Side-chain preferences of a nanobody directed at a tetratricopeptide repeat protein

The target was a tetratricopeptide repeat protein from Megasphaera stantonii, or possibly one domain of it, with the sequence: MRPQNNLGYLYEMGKGVEKDEARAAALYEQAAFAGDGPAQNNLGQLYRDGRGVAQDLQQAAYWFALSAASGYTEGIKNYIHALEHGEGVRQDTQQAAYWHNMLHELEKP

The starting binder was a nanobody (VHH) of 126 residues: QVQLVESGGGLVQAGDSLRLSCAASGRTFSNSAMGWFRQALGKEREFVAVINWSGDSTYYTDSVKGRFTISRDNAKNTVYLQMNSLKPEDTAVYYCARTPVRVRFPVADPILYLYWGQGTQVTVSS

Folding the sequences together gives this model.
Amino acid sequence: MRPQNNLGYLYEMGKGVEKDEARAAALYEQAAFAGDGPAQNNLGQLYRDGRGVAQDLQQAAYWFALSAASGYTEGIKNYIHALEHGEGVRQDTQQAAYWHNMLHELEKP
Amino acid sequence: QVQLVESGGGLVQAGDSLRLSCAASGRTFSNSAMGWFRQALGKEREFVAVINWSGDSTYYTDSVKGRFTISRDNAKNTVYLQMNSLKPEDTAVYYCARTPVRVRFPVADPILYLYWGQGTQVTVSS
Repeated sequence: MRPQNNLGYLYEMGKGVEKDEARAAALYEQAAFAGDGPAQNNLGQLYRDGRGVAQDLQQAAYWFALSAASGYTEGIKNYIHALEHGEGVRQDTQQAAYWHNMLHELEKP
Repeated sequence: QVQLVESGGGLVQAGDSLRLSCAASGRTFSNSAMGWFRQALGKEREFVAVINWSGDSTYYTDSVKGRFTISRDNAKNTVYLQMNSLKPEDTAVYYCARTPVRVRFPVADPILYLYWGQGTQVTVSS
């Protein structure tokens, strides 16, 4: 994880600092453009929920897709949900099945 | 800015081969996945083939498996699509595309591809 992602989380939750979701989003964005899968997922969640940024399901799906492509399992789960329900992306059960298989392979004991 | 330029399209007959090239210029994204998508007249853009940054992982749409081969030359920042046994159904504008960041898995979803070329027409007559 990048330091910006860790600091973003502290601002998102208000841990040791006053809660500031807009600042959290800005810090996550820096890490997300650097390719950090956890930050991409966290930024996607803020866009999905409209926290710190105006709600934008297309941006959420975009960042979840990049997080999934990084191999971050929470990002894969969030992107599967978006694909199955058409949230910010056209519903696509075939692509969802692809990501279900990838999640299964990554979580093998 | 990243600029992508496709070449190699044209008019051919069924059964012929073509090789498409896509050269990238501007900022280098050596860690990007690169892909080919196509759009036939009146249809949605569809995934054709994608290759990860190292070239060791590829993924193809079912209708082109065994006929098309994607490859890349990272020294030239170029991706290729070798298209064999062409069919009239392959007629489309072919676009190359790149992800903005490193990805671990080559995926078919166009949402991942921020940079797109202008396209090159491939027309396959019967």

The site lay mostly on target helices, and the binder reached it chiefly through its third complementarity-determining region (CDR3). The backbones of binder Arg104 and Phe105 were hydrogen-bonded to that of target Ala69. Around them, nonpolar CDR3 side chains covered a surface that included target Tyr62, Ala65, Leu66, Trp99 and Met102, while Glu44 in the binder framework formed a salt bridge with target Arg90. Residues are numbered sequentially along each chain, without an antibody numbering scheme.

All structures and effects described here were computed, by predicting each complex and evaluating its interface, and none was measured. Each mutant of the binder was made from and compared with the reference, meaning the best design up to that point.

Substitution of Phe105 to Gln in CDR3 was predicted to weaken binding. The phenyl ring had rested against target Gly71, Met102 and Leu106, a largely nonpolar patch that a polar amide would probably cover less well. The mutant could not be placed reliably on the target, so its own contacts were unknown.

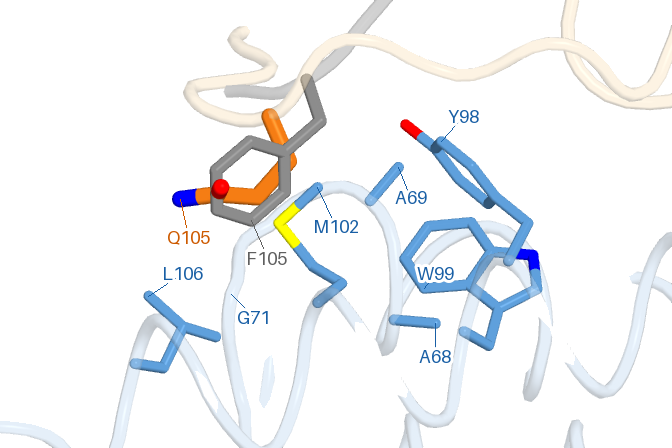
Binder Phe105 to Gln, with the old side chain in gray, the new one in orange, and target residues including Gly71, Met102 and Leu106 in blue. In every panel, a dashed line is a polar contact in that particular model; the text counts only contacts that most of the models share.

Arg104 to Trp together with Ile111 to Phe, both in CDR3, gave a poorer predicted binder. In the reference, Arg104 lay against target Ser70, and Ile111 against target Ala61 and Tyr62. The larger rings may have been hard to accommodate, but no dependable complex emerged, and the two effects could not be separated.

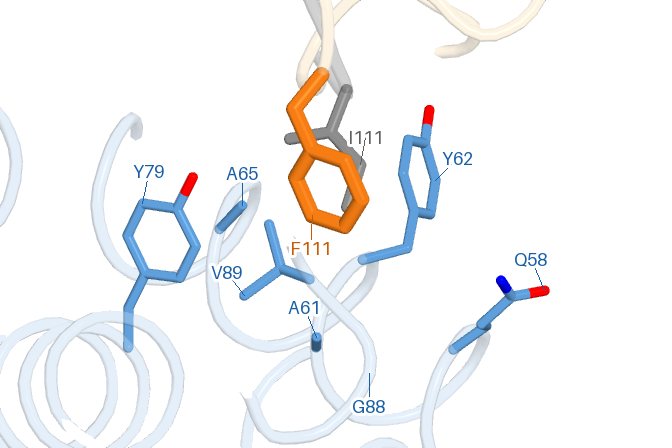
Binder Ile111 to Phe, near target Ala61, Tyr62 and Ala65.

The CDR3 pair Asp109 to Leu and Leu114 to Lys was computed to be favorable, and this mutant became the reference. Position 109 exchanged a hydrogen bond to target Tyr79 for nonpolar contact with target Val89. Leu114 had only grazed target Tyr62, and the lysine found no lasting partner.

The binder also shifted on the site. Its Tyr59, in CDR2, settled against target Gln95 and Tyr98, and its framework Asp62 met target Gln94, while binder Val101, Val107 and Ile111 lost contact with target Phe33, Tyr98 and Ala61, respectively. The gain may have come from the leucine contact, from the involvement of residues outside CDR3, or from both.

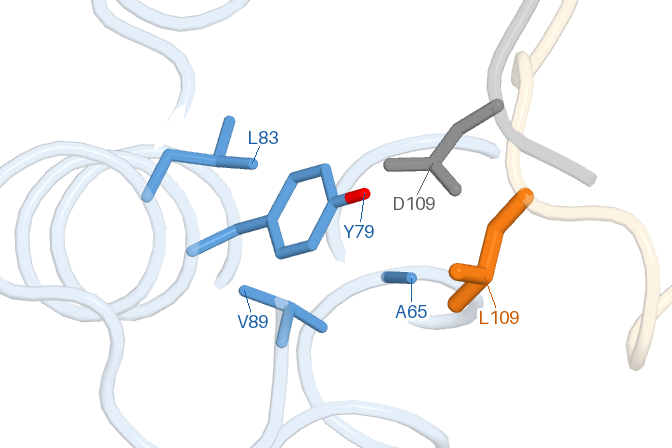
Binder Asp109 to Leu, with target Ala65, Tyr79, Leu83 and Val89.

Phe105 to Leu was predicted to weaken binding greatly. In the new reference, the ring touched target Trp99 as well as Gly71, Met102 and Leu106, whereas the mutant had no well-defined position on the target. Since leucine is also hydrophobic, the result suggested that this patch needed the size or flatness of an aromatic ring.

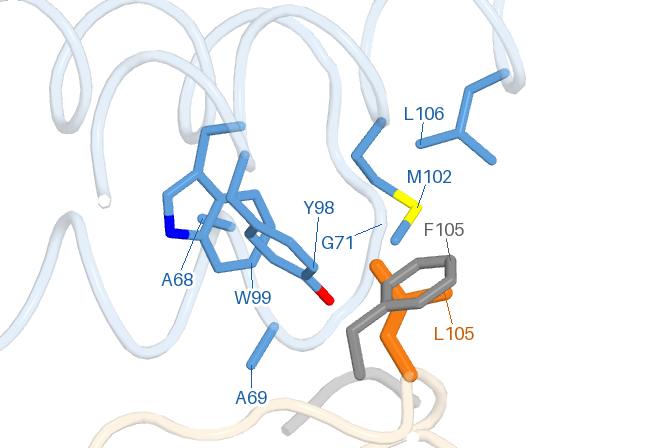
Binder Phe105 to Leu, beside target Gly71, Trp99, Met102 and Leu106.

A mutant combining Val101 to Gln and Leu112 to Gln in CDR3 was computed to be unfavorable. Val101 had made only marginal contact with target Leu66, but Leu112 had sat against target Tyr62, Ala65 and Leu66. Placing an amide on that hydrophobic helix face was a plausible cause, although the modelled complex was too uncertain to confirm it.

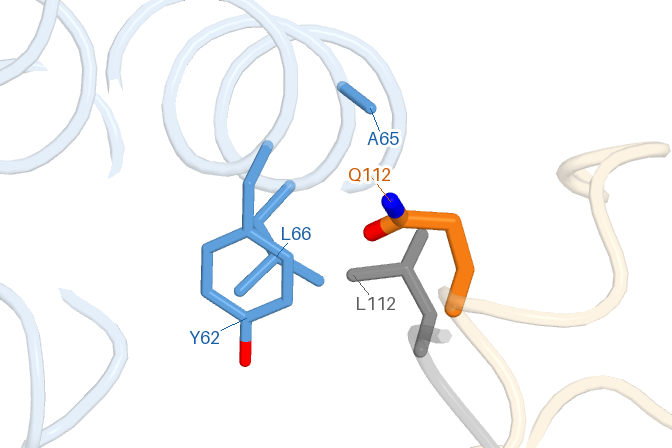
Binder Leu112 to Gln, with target Tyr62, Ala65 and Leu66.

Ala108 to Leu with Ile111 to Glu, also in CDR3, produced a far poorer predicted binder. Ala108 had just reached target Gln95, and Ile111 had leaned on target Tyr62. No trustworthy arrangement was obtained for the mutant. The cost of partly burying a carboxylate at 111 and crowding at 108 were both possible explanations.

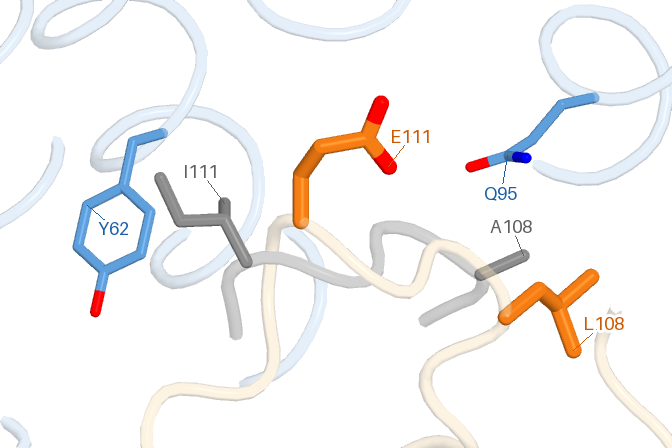
Binder Ala108 to Leu and Ile111 to Glu, with target Tyr62 and Gln95.

Three simultaneous CDR3 substitutions, Val101 to Leu, Pro106 to Ile and Leu112 to Gly, were computed to be strongly unfavorable. Val101 and Pro106 had been peripheral, the former brushing target Leu66 and the latter target Tyr98 and Trp99. Glycine at 112 removed the side chain covering target Tyr62, Ala65 and Leu66, and gaining a glycine while losing a proline may also have loosened the loop. The mutant's placement remained unresolved.

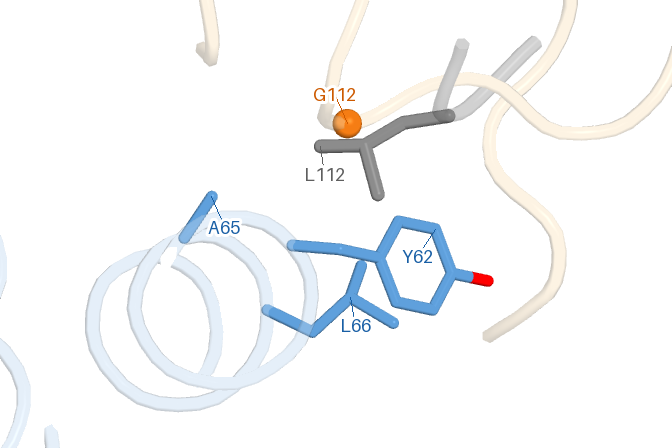
Binder Leu112 to Gly, beside target Tyr62, Ala65 and Leu66.

On its own, Arg104 to Phe was predicted to weaken binding. The arginine's hydrogen bond to target Ala69 used only backbone atoms, which phenylalanine also has, yet the mutant could not be positioned with confidence. As with the earlier mutant carrying tryptophan here, a ring may have suited the space beside target Ser70 less well than a flexible, charged side chain.

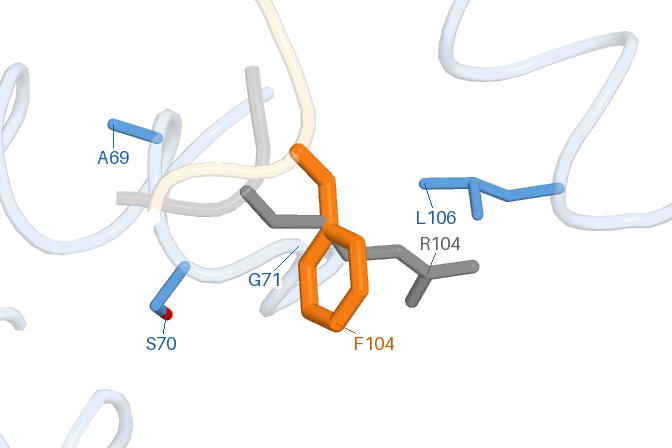
Binder Arg104 to Phe, near target Ala69, Ser70 and Gly71.

Tyr59 to Ser in CDR2, combined with Val107 to Arg and Ala108 to Ser in CDR3, made a much poorer predicted binder. Tyr59 had covered target Gln95 and Tyr98, Val107 had nestled against target Ala69 and Trp99, and Ala108 had scarcely touched target Gln95. Losing the ring or putting a long, charged side chain in a nonpolar space could each have been costly, but there was no reliable complex to distinguish them.

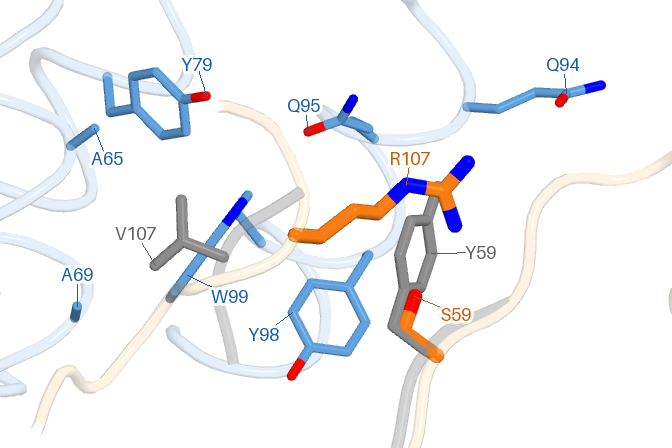
Binder Val107 to Arg and Tyr59 to Ser, with the mutant laid onto the earlier design's pose, near target Ala69, Gln95, Tyr98 and Trp99.

Phe29 to Ile in CDR1 was predicted to strengthen binding and was carried forward. Neither residue made persistent contact with the target, so the interface contacts did not explain the improvement.

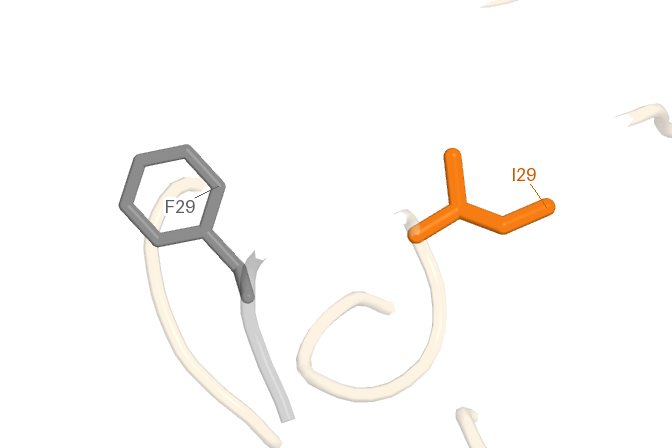
Binder Phe29 to Ile, with the old binder laid onto the new pose and no target residue close enough to be drawn.

Ser30 to Arg in CDR1, with Phe105 to Tyr and Pro106 to Ala in CDR3, gave a better predicted binder, and all three entered the reference. Tyr105 preserved the backbone hydrogen bond to target Ala69 and the contacts with Ala69, Gly71, Trp99, Met102 and Leu106, and it also reached target Ser70. Ala106 formed a backbone hydrogen bond to target Tyr98, which the proline had only skimmed. Replacing proline frees a backbone amide and relaxes the local geometry, which may have allowed this bond. Position 30 had no stable target contact before or after, and the gain could not be assigned to any one substitution.

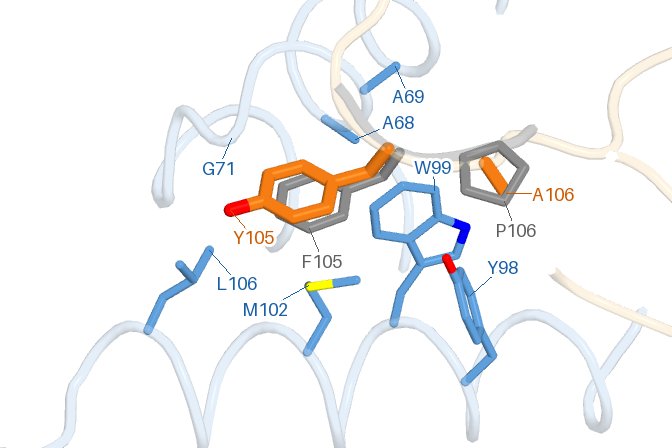
Binder Phe105 to Tyr and Pro106 to Ala, with target Ala69, Tyr98, Trp99 and Met102.

Tyr105 to Ile with Ala106 to Phe was computed to be highly unfavorable. The mutant lacked the ring that had spanned target Gly71, Trp99 and Met102, and it carried a bulky side chain where the binder backbone had bonded to target Tyr98. Its own contacts could not be established, but the outcome agreed with a preference for a ring at 105.

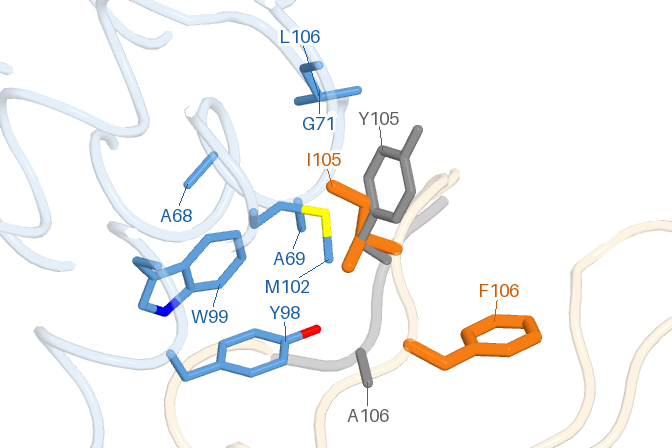
Binder Tyr105 to Ile and Ala106 to Phe, with target Gly71, Tyr98, Trp99 and Met102.

Met34 to Ser in CDR1 and Pro110 to Glu in CDR3 were together predicted to strengthen binding, and both were retained. Neither position engaged the target consistently in either design. An indirect effect on loop conformation was conceivable, but the contacts offered no explanation.

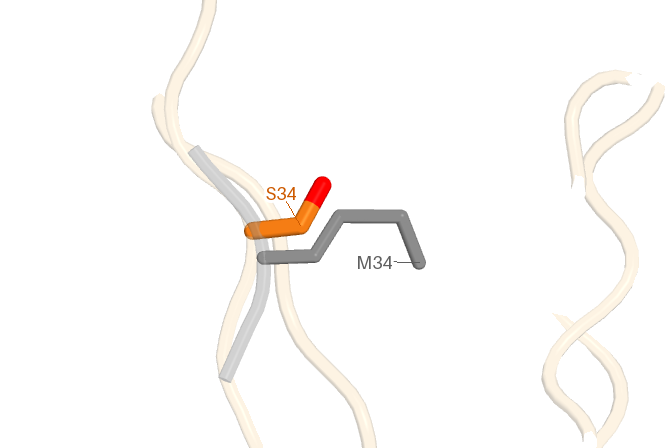
Binder Met34 to Ser, with no target residue near enough to be shown.

Changing Tyr105 to Asp yielded a far poorer predicted binder. In the current reference, the tyrosine lay against target Ala69, Gly71, Trp99 and Met102. A short, charged side chain would probably cover little of this surface and be costly to strip of water, though the mutant gave no credible binding geometry to inspect.

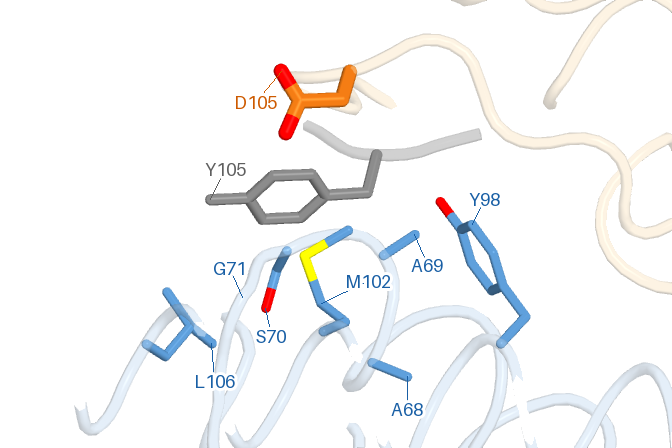
Binder Tyr105 to Asp, near target Ala69, Gly71 and Met102.

Leu109 to Asp, which restored the starting residue, was computed to be unfavorable. In place of the leucine's contact with target Val89, the aspartate formed hydrogen bonds to target Tyr79, Gln95 and Trp99. The binder shifted, so that its Val101 and Ile111 regained target Phe33 and Ala61, while its Tyr59, Asp62 and Tyr105 lost their packing against target Gln95, Gln94 and Ala69, respectively. This partial reversal of the earlier shift isolated a contribution from Leu109. The added hydrogen bonds apparently did not repay the burial of a charge and the contacts lost elsewhere.

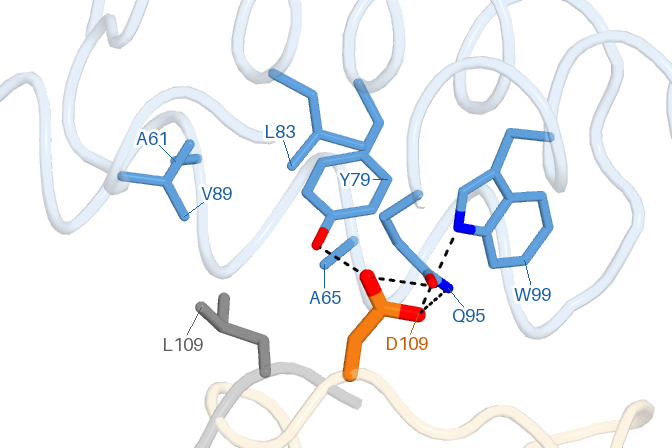
Binder Leu109 to Asp, with target Tyr79, Val89, Gln95 and Trp99.

Val107 to Phe was predicted to weaken binding severely. The phenylalanine touched the same target residues as the valine, Ala69 and Trp99, so a change of partners did not account for the loss. The space may have been too small for a ring, a reading that also fitted the earlier mutant with arginine here.

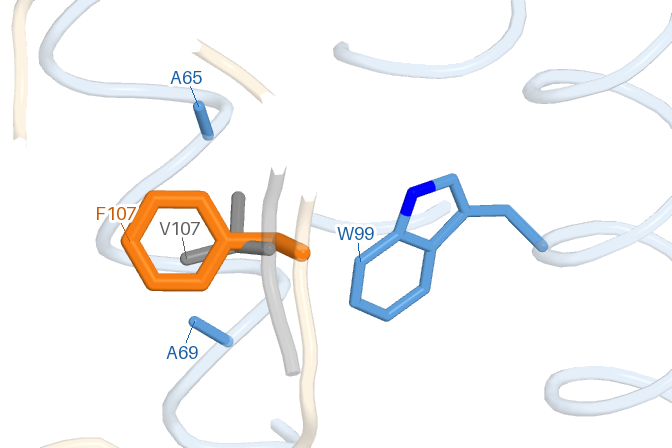
Binder Val107 to Phe, beside target Ala65, Ala69 and Trp99.

With Tyr59 to Arg in CDR2 and Val103 to Met in CDR3, the nanobody was a poorer predicted binder. Tyr59 had lain against target Gln94, Gln95 and Tyr98, with hydrogen bonds to Gln94 and the backbone of Gln95, and arginine kept only the Tyr98 contact. Met103 touched target Ala69, as valine had. Elsewhere, binder Val107 gained contact with target Tyr79, but binder Ala106 lost its hydrogen bond to target Tyr98. These changes pointed toward position 59, although it was not varied alone.

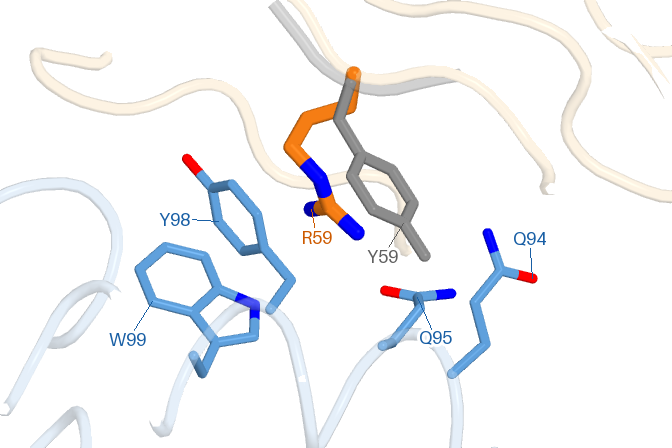
Binder Tyr59 to Arg, with target Gln94, Gln95, Tyr98 and Trp99.

The combination of Tyr105 to Met and Ala106 to Trp was computed to be very unfavorable. Flexible methionine may have been a poor replacement for the ring against target Trp99 and Met102, and tryptophan may have obstructed the backbone's approach to target Tyr98. The mutant's orientation was too uncertain to test either idea.

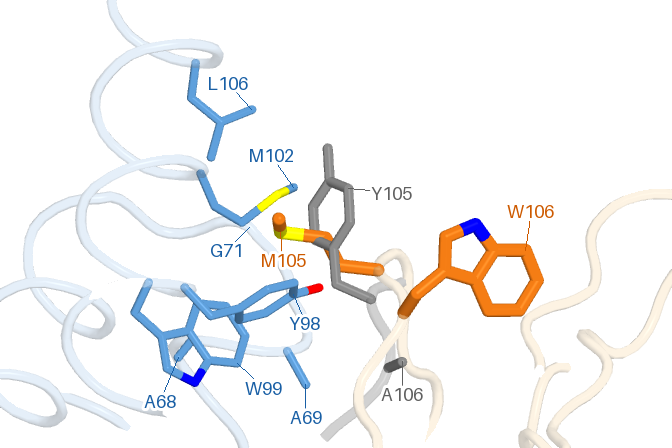
Binder Tyr105 to Met and Ala106 to Trp, near target Ala69, Tyr98, Trp99 and Met102.

The best design overall was a far better predicted binder than the starting nanobody, and its interface was modelled with confidence. It carried Phe29 to Ile, Ser30 to Arg, Met34 to Ser, Phe105 to Tyr, Pro106 to Ala, Asp109 to Leu, Pro110 to Glu and Leu114 to Lys.

Its sequence was: QVQLVESGGGLVQAGDSLRLSCAASGRTIRNSASGWFRQALGKEREFVAVINWSGDSTYYTDSVKGRFTISRDNAKNTVYLQMNSLKPEDTAVYYCARTPVRVRYAVALEILYKYWGQGTQVTVSS

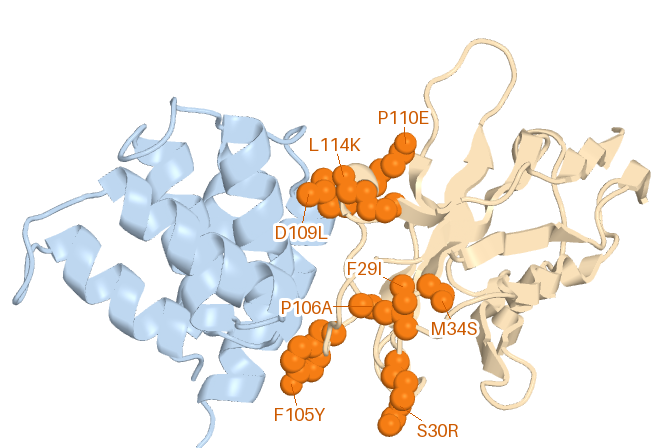
The whole final complex, with the target in pale blue, the binder in pale orange, and side chains that differ from the start as orange spheres.

Taken together, the predictions favored a binder whose CDR3 backbone bonded to target Ala69 at positions 104 and 105, surrounded by nonpolar side chains of the proper size. They favored tyrosine or phenylalanine at 105 against target Gly71, Trp99 and Met102, a compact valine at 107 against target Ala69 and Trp99, and leucine at 109 against target Val89. Arginine was preferred to a ring at 104.

Evidence from combined substitutions, which was less direct, supported a small residue at binder position 106 beside target Tyr98, aliphatic residues at 111 and 112 over the target helix bearing Tyr62, Ala65 and Leu66, and tyrosine at 59 against target Gln94, Gln95 and Tyr98. Polar contacts completed the final model, with binder Ser57 bonded to target Tyr98, binder Tyr60 and Asp62 to target Gln94, and binder Glu44 to target Arg90, although none of these was varied. The retained substitutions at 29, 30, 34, 110 and 114 made no steady target contact and so supplied no rule for the interface.

The predictions disfavored nonaromatic residues at binder position 105, added bulk at 107, and aspartate at 109 even when it formed hydrogen bonds. With less certainty, they also disfavored large rings at 106, loss of the tyrosine at 59, and replacement of the aliphatic side chains at 111 and 112.